# Designing an antibody against a Bacillaceae HPr domain-containing protein

Target, an HPr domain-containing protein from Bacillaceae: MKTYFMIQEKIKPAWIQEMVIKANEFEKCQIYLECNALRINAKSQLSMSLLNGMQGVCCVSAHGENSRTAVDALRSLGTKVLN

Starting antibody Fv, numbered sequentially along each chain: VH: EVQLVQSGPELKKPGASVKVSCKASGYTFTSSFRNWVRQAPGQGLEWMGWIYIGTGKPTYADDFKGRFVFSLDTSVSTAYLQISSLKAEDTAVYYCERFPLYNNWGQGTLVTVSS VL: DIQVTQSPSSLSASVGDRVTITCITSTDDGNIINWYQQKPGKVPKLLISGNSHLQPGVPSRFSGSGSGTDFTLTISSLQPEDVATYYCLQFLDDLATFGQGTKVEIK

In silico complex, binder last:
């Protein structure tokens, strides 16, 4: 399961932290975020920190239980403007 | 300007403890990783682990699980490395680094352990 | 366990030569490589983050590339000020490992 979304402002630490927290709510689901040629485990705070300052089109993909719900939740959260 | 300033050199005897500080300035302390890196005399860089500033959760490399403890004092924007039961092989320069996207290194802290 | 093999351990080259340093990872699980330079008696310096992102103030003769398990640092035209030891740092999720280093000298 995967979907695309646009990040219109540069990614900030608050955005990263909320995405990681949300991704970890899906315990039986592998979730990846692909932005600017990086494929990143969305549950990893360290790996997700590489996105700081990036913007543009991202792809979220999920595999496992509740993968559609996971993709939808992360897409919805990822399109919000966070400081 | 982002700076990481470490505490000064330490001369210790075997069995003692040491606490190295790494004070950050020039950016928001709460949303980064502080990497700890060791370099023994004449040797390469060795990853010790990191602490996530946002939660205070440390992660240690296998060889550094035990006598090595990372901690934070967010009120003074400072990360700490504590080494207990010092051994001669702990003699090294210890670096802190703002990880993983930034070129911000502390100046290094020489810890010398000798009788 | 993550493991990385950096090669060569040392090299000697002439000013103007193209230099290539390689890091090979033990798995292909989304590895991320940072490259560091350490000049004699100095603190390490980040050159390249996230496999290929050149840091501000780093000369354009430095580049990072690679995919899967094979990653390279290239100096397109070696300069005298590039005498240093170079390290890759592989990280994956919560763990990291330095390569053993490559000492670069001028002939």
């Amino acid at each position: 399961m995967k979907t695309y979304f646009m990040i219109q402002e540069k990614i900030k630490p608050a955005w990263i932290q909320e995405m990681v927290i949300k991704a970890n709510e899906f315990e039986k689901c592998q979730i990846y975020l692909e932005c600017n040629a990086l494929r990143i485990n969305a549950k990893s705070q360290l790996s997700m920190s590489l996105l700081n300052g990036m913007q543009g089109v991202c792809c979220v993909s999920a595999h496992g239980e509740n993968s559609r719900t996971a993709v939808d939740a992360l897409r919805s959260l990822g399109t919000k403007v966070l400081n | 300007e982002v700076q990481l300033v470490q505490s000064g050199p330490e001369l210790k005897k075997p069995g003692a403890s040491v606490k190295v500080s790494c004070k950050a300035s020039g950016y928001t302390f709460t949303s980064s990783f502080r990497n700890w890196v060791r370099q023994a005399p004449g040797q390469g860089l060795e990853w010790m682990g990191w602490i996530y500033i946002g939660t205070g959760k440390p992660t240690y490399a296998d060889d550094f699980k035990g006598r090595f403890v990372f901690s934070l004092d967010t009120s003074v924007s400072t990360a700490y490395l504590q080494i207990s039961s010092l051994k001669a092989e702990d003699t090294a320069v210890y670096y802190c680094e703002r990880f993983p996207l930034y070129n911000n290194w502390g100046q290094g802290t020489l810890v010398t352990v000798s009788s | 366990d993550i493991q990385v093999t950096q090669s060569p351990s040392s090299l000697s080259a002439s000013v103007g030569d193209r230099v290539t340093i390689t890091c090979i990872t033990s798995t292909d699980d989304g590895n991320i490589i940072n490259w560091y330079q350490q000049k004699p008696g100095k603190v390490p310096k980040l050159l390249i983050s996230g496999n290929s992102h050149l840091q501000p103030g780093v000369p354009s003769r430095f580049s990072g590339s690679g995919s899967g398990t094979d990653f390279t640092l290239t100096i397109s035209s070696l300069q005298p000020e590039d005498v240093a030891t170079y390290y890759c740092l592989q990280f994956l999720d919560d763990l990291a490992t330095f390569g053993q280093g490559t000492k670069v000298e001028i002939k």

All structures and binding effects here are computed predictions; no binder was made or tested.

## Design 1

Would a variant with heavy-chain P100F and light-chain I32L outcompete the starting design for the target?

Prediction: No, plausibly it would lose. Heavy-chain P100 in CDR-H3 rests against target L46 and L50, and light-chain I32 in CDR-L1 also meets target L50. The variant has no reliable pose. Phenylalanine may crowd this hydrophobic patch, but either replacement could be responsible.

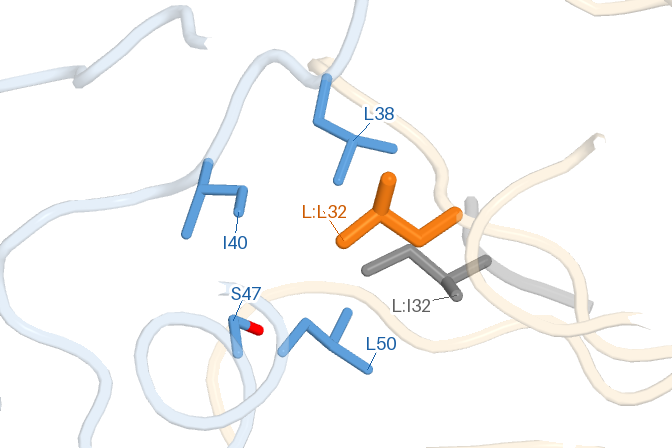
Light-chain I32L near target L38, I40, S47 and L50, with the old side chain gray, the new one orange and target residues blue. In every panel, a dashed line is a polar contact in that particular model; the text counts only contacts that most of the models share.

## Design 2

Would heavy-chain Y52E leave the antibody binding any differently from the current lead, still the starting design?

Prediction: Yes, more weakly. This CDR-H2 tyrosine lies against target Q45 and hydrogen-bonds to it. With glutamate, the pose becomes uncertain, perhaps because a flexible, charged side chain cannot replace the ring's broad surface.

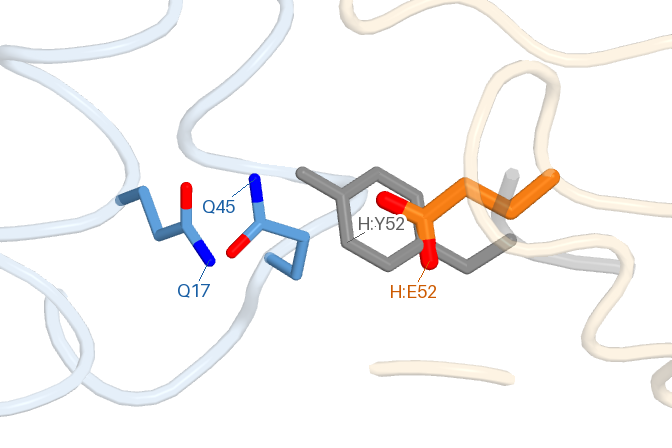
Heavy-chain Y52E beside target Q17 and Q45.

## Design 3

Is heavy-chain Y52E together with heavy-chain L101M likely to strengthen binding?

Prediction: No, it probably weakens it. Heavy-chain L101 in CDR-H3 contacts target L50 and N52, and the variant cannot be placed reliably. Y52E does similar harm alone, so methionine offers no evident rescue, and its own effect is unknown.

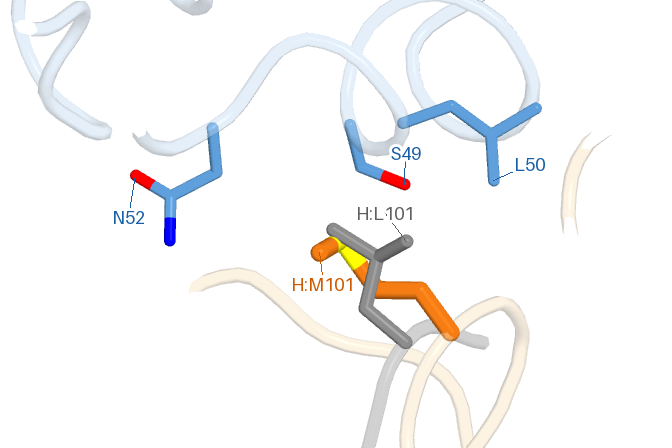
Heavy-chain L101M beside target S49, L50 and N52.

## Design 4

Would the heavy-chain L101R variant outcompete the current lead?

Prediction: Yes, plausibly it would. Arginine keeps leucine's contact with target L50, reaches target M54 and hydrogen-bonds to the backbone of target L50 and N52. A long chain with a hydrogen-donating tip seems suited to this spot, where a helix gives way to a loop. Light-chain D93 also gains hydrogen bonds to target S44 and S47. This becomes the current lead.

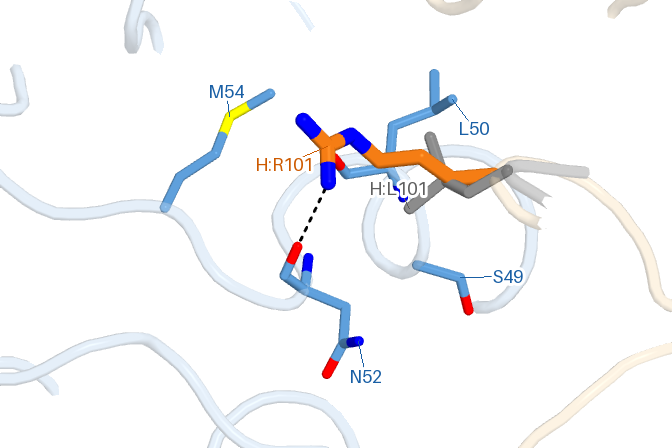
Heavy-chain L101R with target S49, L50, N52 and M54.

## Design 5

Would light-chain S52T leave the antibody binding any differently?

Prediction: No, essentially no differently. Neither side chain at this CDR-L2 position keeps hold of the target. Light-chain I32 gains contact with target S47 while light-chain D93 loses its hydrogen bond there. The lead keeps serine.

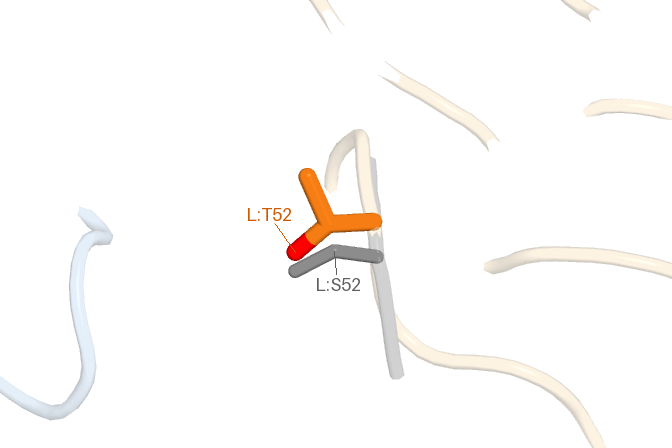
Light-chain S52T, with no target residue close enough to draw.

## Design 6

Is heavy-chain R101P with light-chain D93I likely to strengthen binding?

Prediction: No, it probably weakens it. Proline cannot donate the arginine's hydrogen bonds, and isoleucine removes a CDR-L3 carboxylate from a polar site where D93 bonds to target N41, S44 and S47. Either change could explain why no dependable pose emerges.

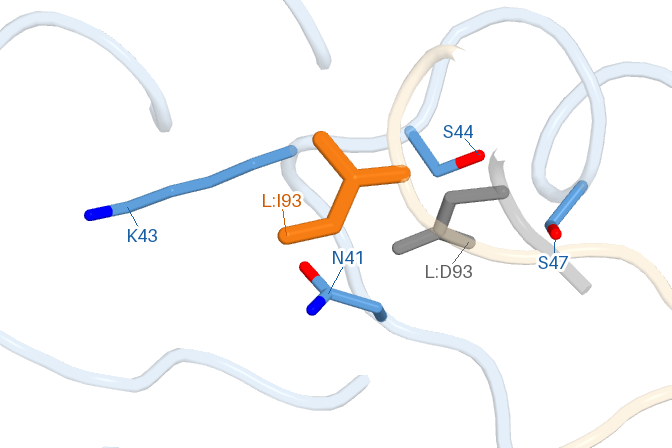
Light-chain D93I near target N41, K43, S44 and S47.

## Design 7

Would the heavy-chain W50L variant outcompete the current lead?

Prediction: Plausibly not; they look evenly matched. Leucine, like tryptophan, sits against target L46, suggesting that a smaller hydrophobic group suffices at this CDR-H2 position. Light-chain D93 loses its hydrogen bonds to target S44 and S47, so these may be dispensable. Tryptophan stays.

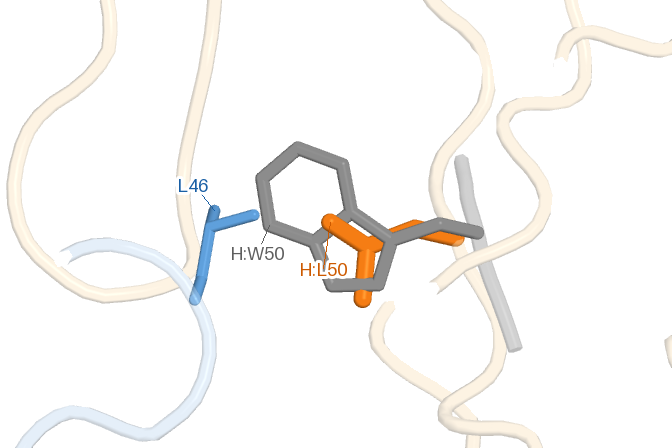
Heavy-chain W50L beside target L46.

## Design 8

Would heavy-chain Y102S with light-chain D93H leave the antibody binding any differently?

Prediction: Yes, much more weakly. Heavy-chain Y102 in CDR-H3 hydrogen-bonds to target N52, which serine may be too short to reach. Histidine puts a bulkier, largely neutral ring where aspartate meets target N41, S44 and S47. The pose is unreliable, and the two effects cannot be separated.

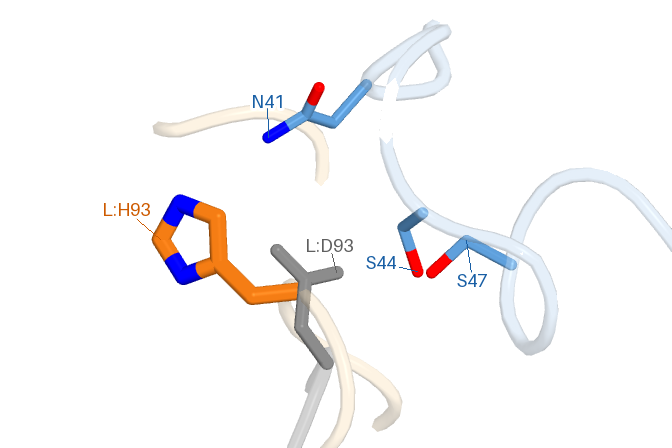
Light-chain D93H near target N41, S44 and S47.

## Design 9

Is heavy-chain R101L with light-chain G50Y likely to strengthen binding?

Prediction: No, it probably weakens it greatly. Restoring leucine gives up the arginine's hydrogen bonds, while tyrosine adds bulk where a CDR-L2 glycine only grazes target L38 and L50. No trustworthy pose results. Since the starting design docks with that same leucine, crowding by tyrosine may add to the cost.

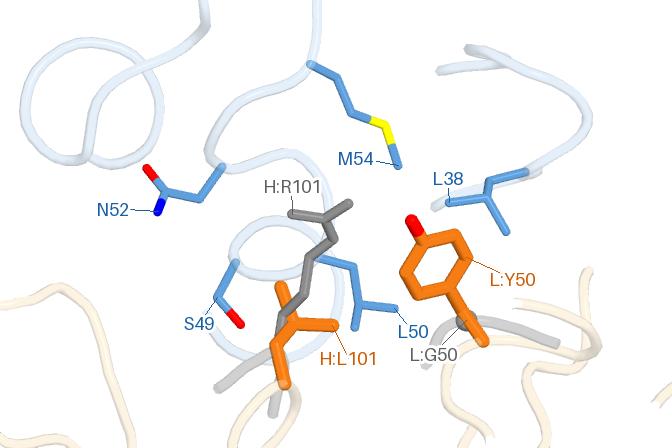
Heavy-chain R101L and light-chain G50Y with target L38, S49, L50, N52 and M54.

## Design 10

Would a variant with light-chain G30L and F91I outcompete the current lead?

Prediction: Yes, plausibly by a wide margin. In CDR-L1, glycine makes no lasting contact, whereas leucine lies across target strand residues Y32, R39 and I40. In CDR-L3, isoleucine keeps phenylalanine's contacts with target L46 and L50. The newly covered surface is an appealing explanation, but neither replacement is tried alone.

Other contacts shift too. Light-chain D93 now bonds through its backbone to target S44 and S47, giving up its side-chain bond to the former. Heavy-chain F33 gains target S49, while heavy-chain P100 leaves target L46 and heavy-chain R101 loses its bond to target L50. Both replacements enter the current lead.

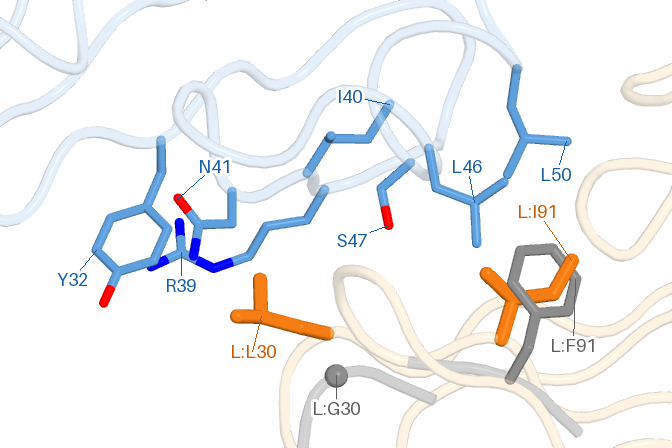
Light-chain F91I and G30L with target Y32, R39, I40, N41, L46, S47 and L50.

## Design 11

Would heavy-chain P100S with light-chain D94R leave the antibody binding any differently?

Prediction: Yes, much more weakly. Heavy-chain P100 now rests on target S49 and L50. Light-chain D94 in CDR-L3 hydrogen-bonds to target S44 and the backbone of target L46. Aspartate suits the backbone NH groups exposed at a helix's start, whereas arginine is longer and oppositely charged. Serine may also loosen CDR-H3. The pose is uncertain, and either replacement could be the cause.

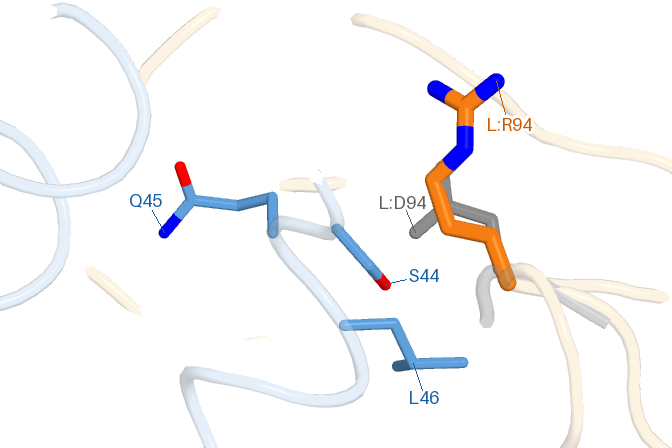
Light-chain D94R, laid onto the earlier design's pose, with target S44, Q45 and L46.

## Design 12

Is light-chain D29S with light-chain N34G likely to strengthen binding?

Prediction: No, probably neutral. In CDR-L1, D29 only brushes target R39 and N34 only brushes target L50; their smaller replacements hold no contact. Heavy-chain S31 also slips off target P13. These contacts appear to contribute little, and the lead is unchanged.

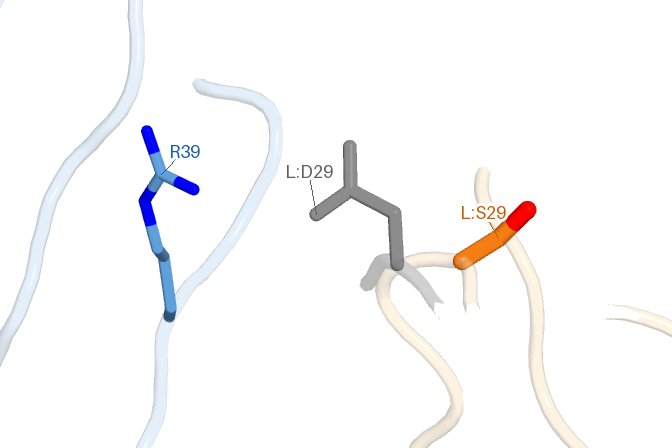
Light-chain D29S near target R39.

## Design 13

Would the light-chain L30I variant outcompete the current lead?

Prediction: No, plausibly it would lose. Isoleucine retains target Y32 and R39 but misses target I40, and light-chain D94 loses its bond to the backbone of target L46. The two side chains are equal in size, so isoleucine's branching nearer the backbone may fit this surface less well.

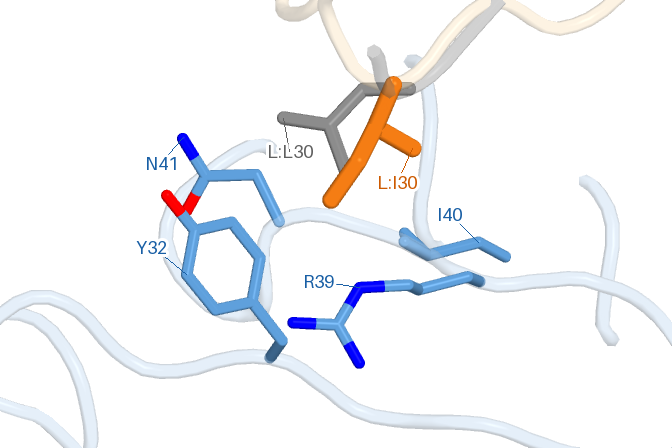
Light-chain L30I with target Y32, R39, I40 and N41.

## Design 14

Would light-chain S52T, made in the current lead, leave the antibody binding any differently?

Prediction: No, essentially no differently. As in design 5, neither serine nor threonine engages the target. Heavy-chain S31 loses contact with target P13 at no apparent cost. Serine stays.

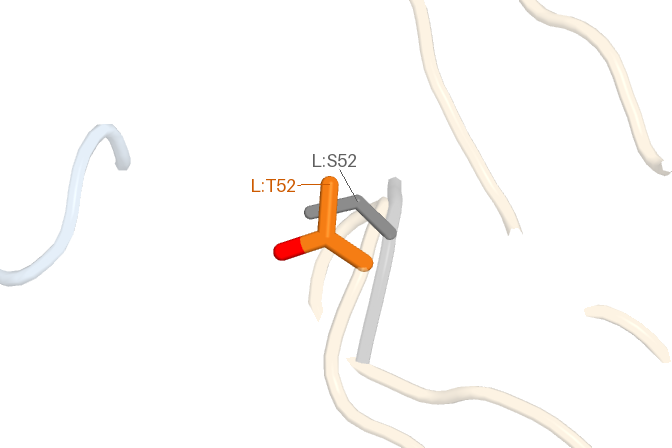
Light-chain S52T, with no target residue near enough to show.

## Design 15

Is heavy-chain F33V likely to strengthen binding?

Prediction: Yes, likely. This CDR-H1 phenylalanine presses on target Q45, L46 and S49, while valine only skims the latter two. However, heavy-chain W50 gains target Q45, heavy-chain F99 gains target L50, and light-chain D93 forms a backbone-to-backbone hydrogen bond with target S47. Heavy-chain R101 no longer lies against target L50. Removing the ring may let neighboring residues settle onto the helix. This becomes the current lead.

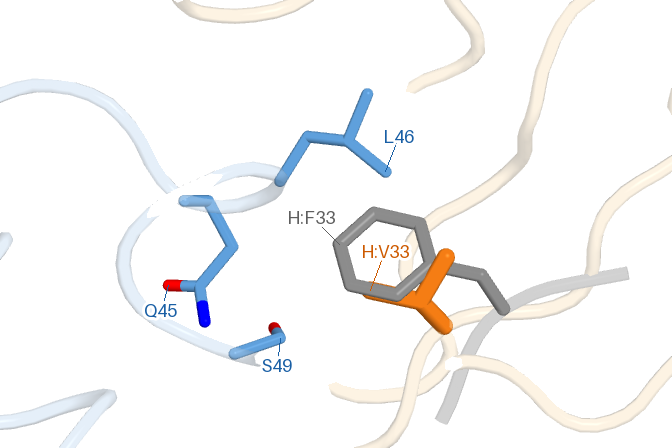
Heavy-chain F33V beside target Q45, L46 and S49.

## Design 16

Would the heavy-chain I53T variant outcompete the current lead?

Prediction: Plausibly not; they look evenly matched. Neither residue at this CDR-H2 position makes a persistent target contact, which probably explains why the added polarity matters little. Isoleucine stays.

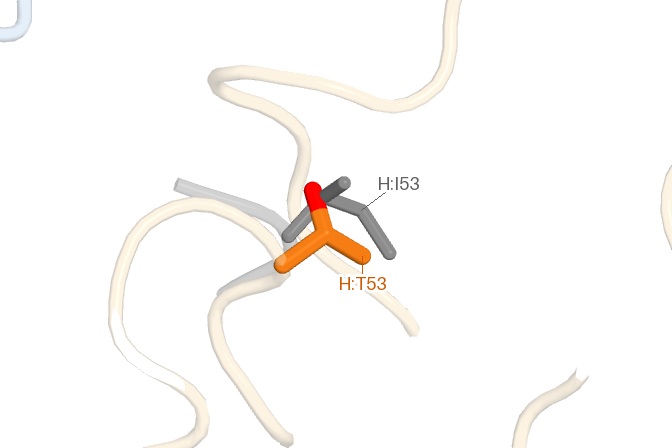
Heavy-chain I53T, with no target residue within drawing range.

## Design 17

Would heavy-chain F99Y leave the antibody binding any differently?

Prediction: No, essentially no differently. In CDR-H3, tyrosine keeps phenylalanine's contacts with target L46 and L50, adds target S49 and hydrogen-bonds to the backbone of target L46. Light-chain D93 loses its backbone-to-backbone bond with target S47, which may offset the gain. Phenylalanine stays.

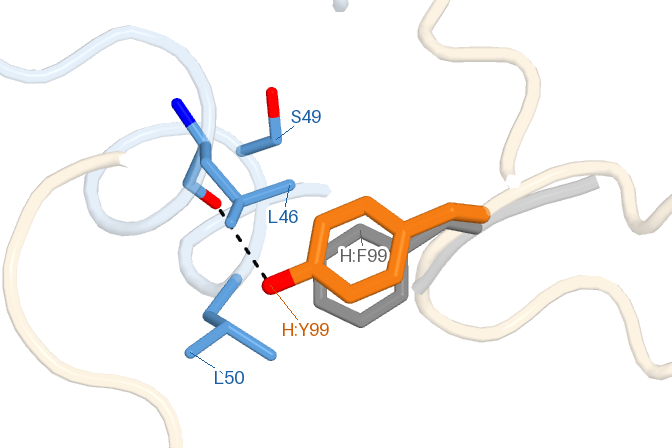
Heavy-chain F99Y with target L46, S49 and L50.

## Design 18

Is heavy-chain S31F likely to strengthen binding?

Prediction: No, probably neutral. This CDR-H1 serine touches target P13 and hydrogen-bonds to target Q17. Phenylalanine gives up that bond but covers target P13, A14 and Q17, apparently an even trade. Serine stays.

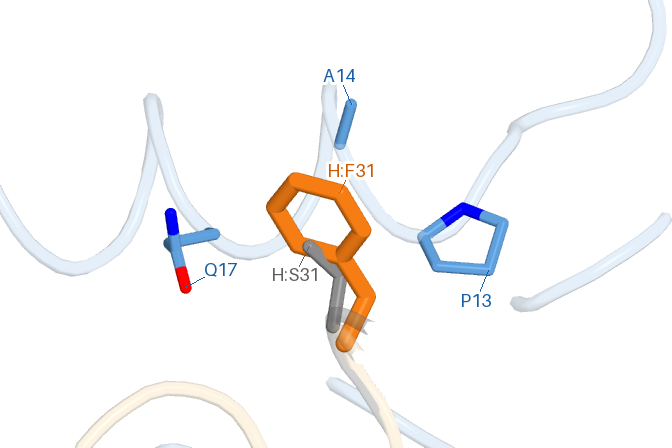
Heavy-chain S31F beside target P13, A14 and Q17.

## The final design

Design 15 is the best overall, carrying heavy-chain F33V and L101R with light-chain G30L and F91I. It has a confidently modelled interface and is predicted to bind much more strongly than the starting design.

Final sequence: VH: EVQLVQSGPELKKPGASVKVSCKASGYTFTSSVRNWVRQAPGQGLEWMGWIYIGTGKPTYADDFKGRFVFSLDTSVSTAYLQISSLKAEDTAVYYCERFPRYNNWGQGTLVTVSS VL: DIQVTQSPSSLSASVGDRVTITCITSTDDLNIINWYQQKPGKVPKLLISGNSHLQPGVPSRFSGSGSGTDFTLTISSLQPEDVATYYCLQILDDLATFGQGTKVEIK

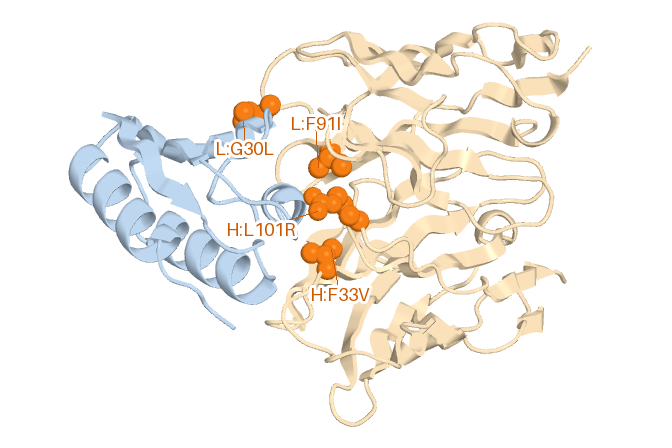
The whole final complex, with the target pale blue, the binder pale orange and side chains that differ from the start as orange spheres.

## What this target wants

The predictions favor hydrophobic cover for target L46 and L50, supplied by heavy-chain W50, F99 and P100 and light-chain I32 and I91. More bulk is not always useful: valine is preferred to phenylalanine at heavy-chain 33, and leucine matches tryptophan at heavy-chain 50. On the target's strands, light-chain 30 favors leucine over isoleucine, although its I40 contact is absent from the final model.

Around this core, they favor hydrogen-bonding side chains: heavy-chain R101 for the backbone of target L50 and N52, heavy-chain Y102 for target N52, and heavy-chain Y52 for target Q17 and, through its ring, Q45. Light-chain D93 and D94 engage target S44 to S47, partly through their own backbones.

The clearest replacements to avoid are heavy-chain Y52E and light-chain L30I. Replacing heavy-chain P100 or Y102, changing either CDR-L3 aspartate, or enlarging light-chain G50 also looks risky, though that evidence comes only from paired replacements. The changes tried at heavy-chain 31 and 53 and light-chain 29, 34 and 52 are predicted to make little difference.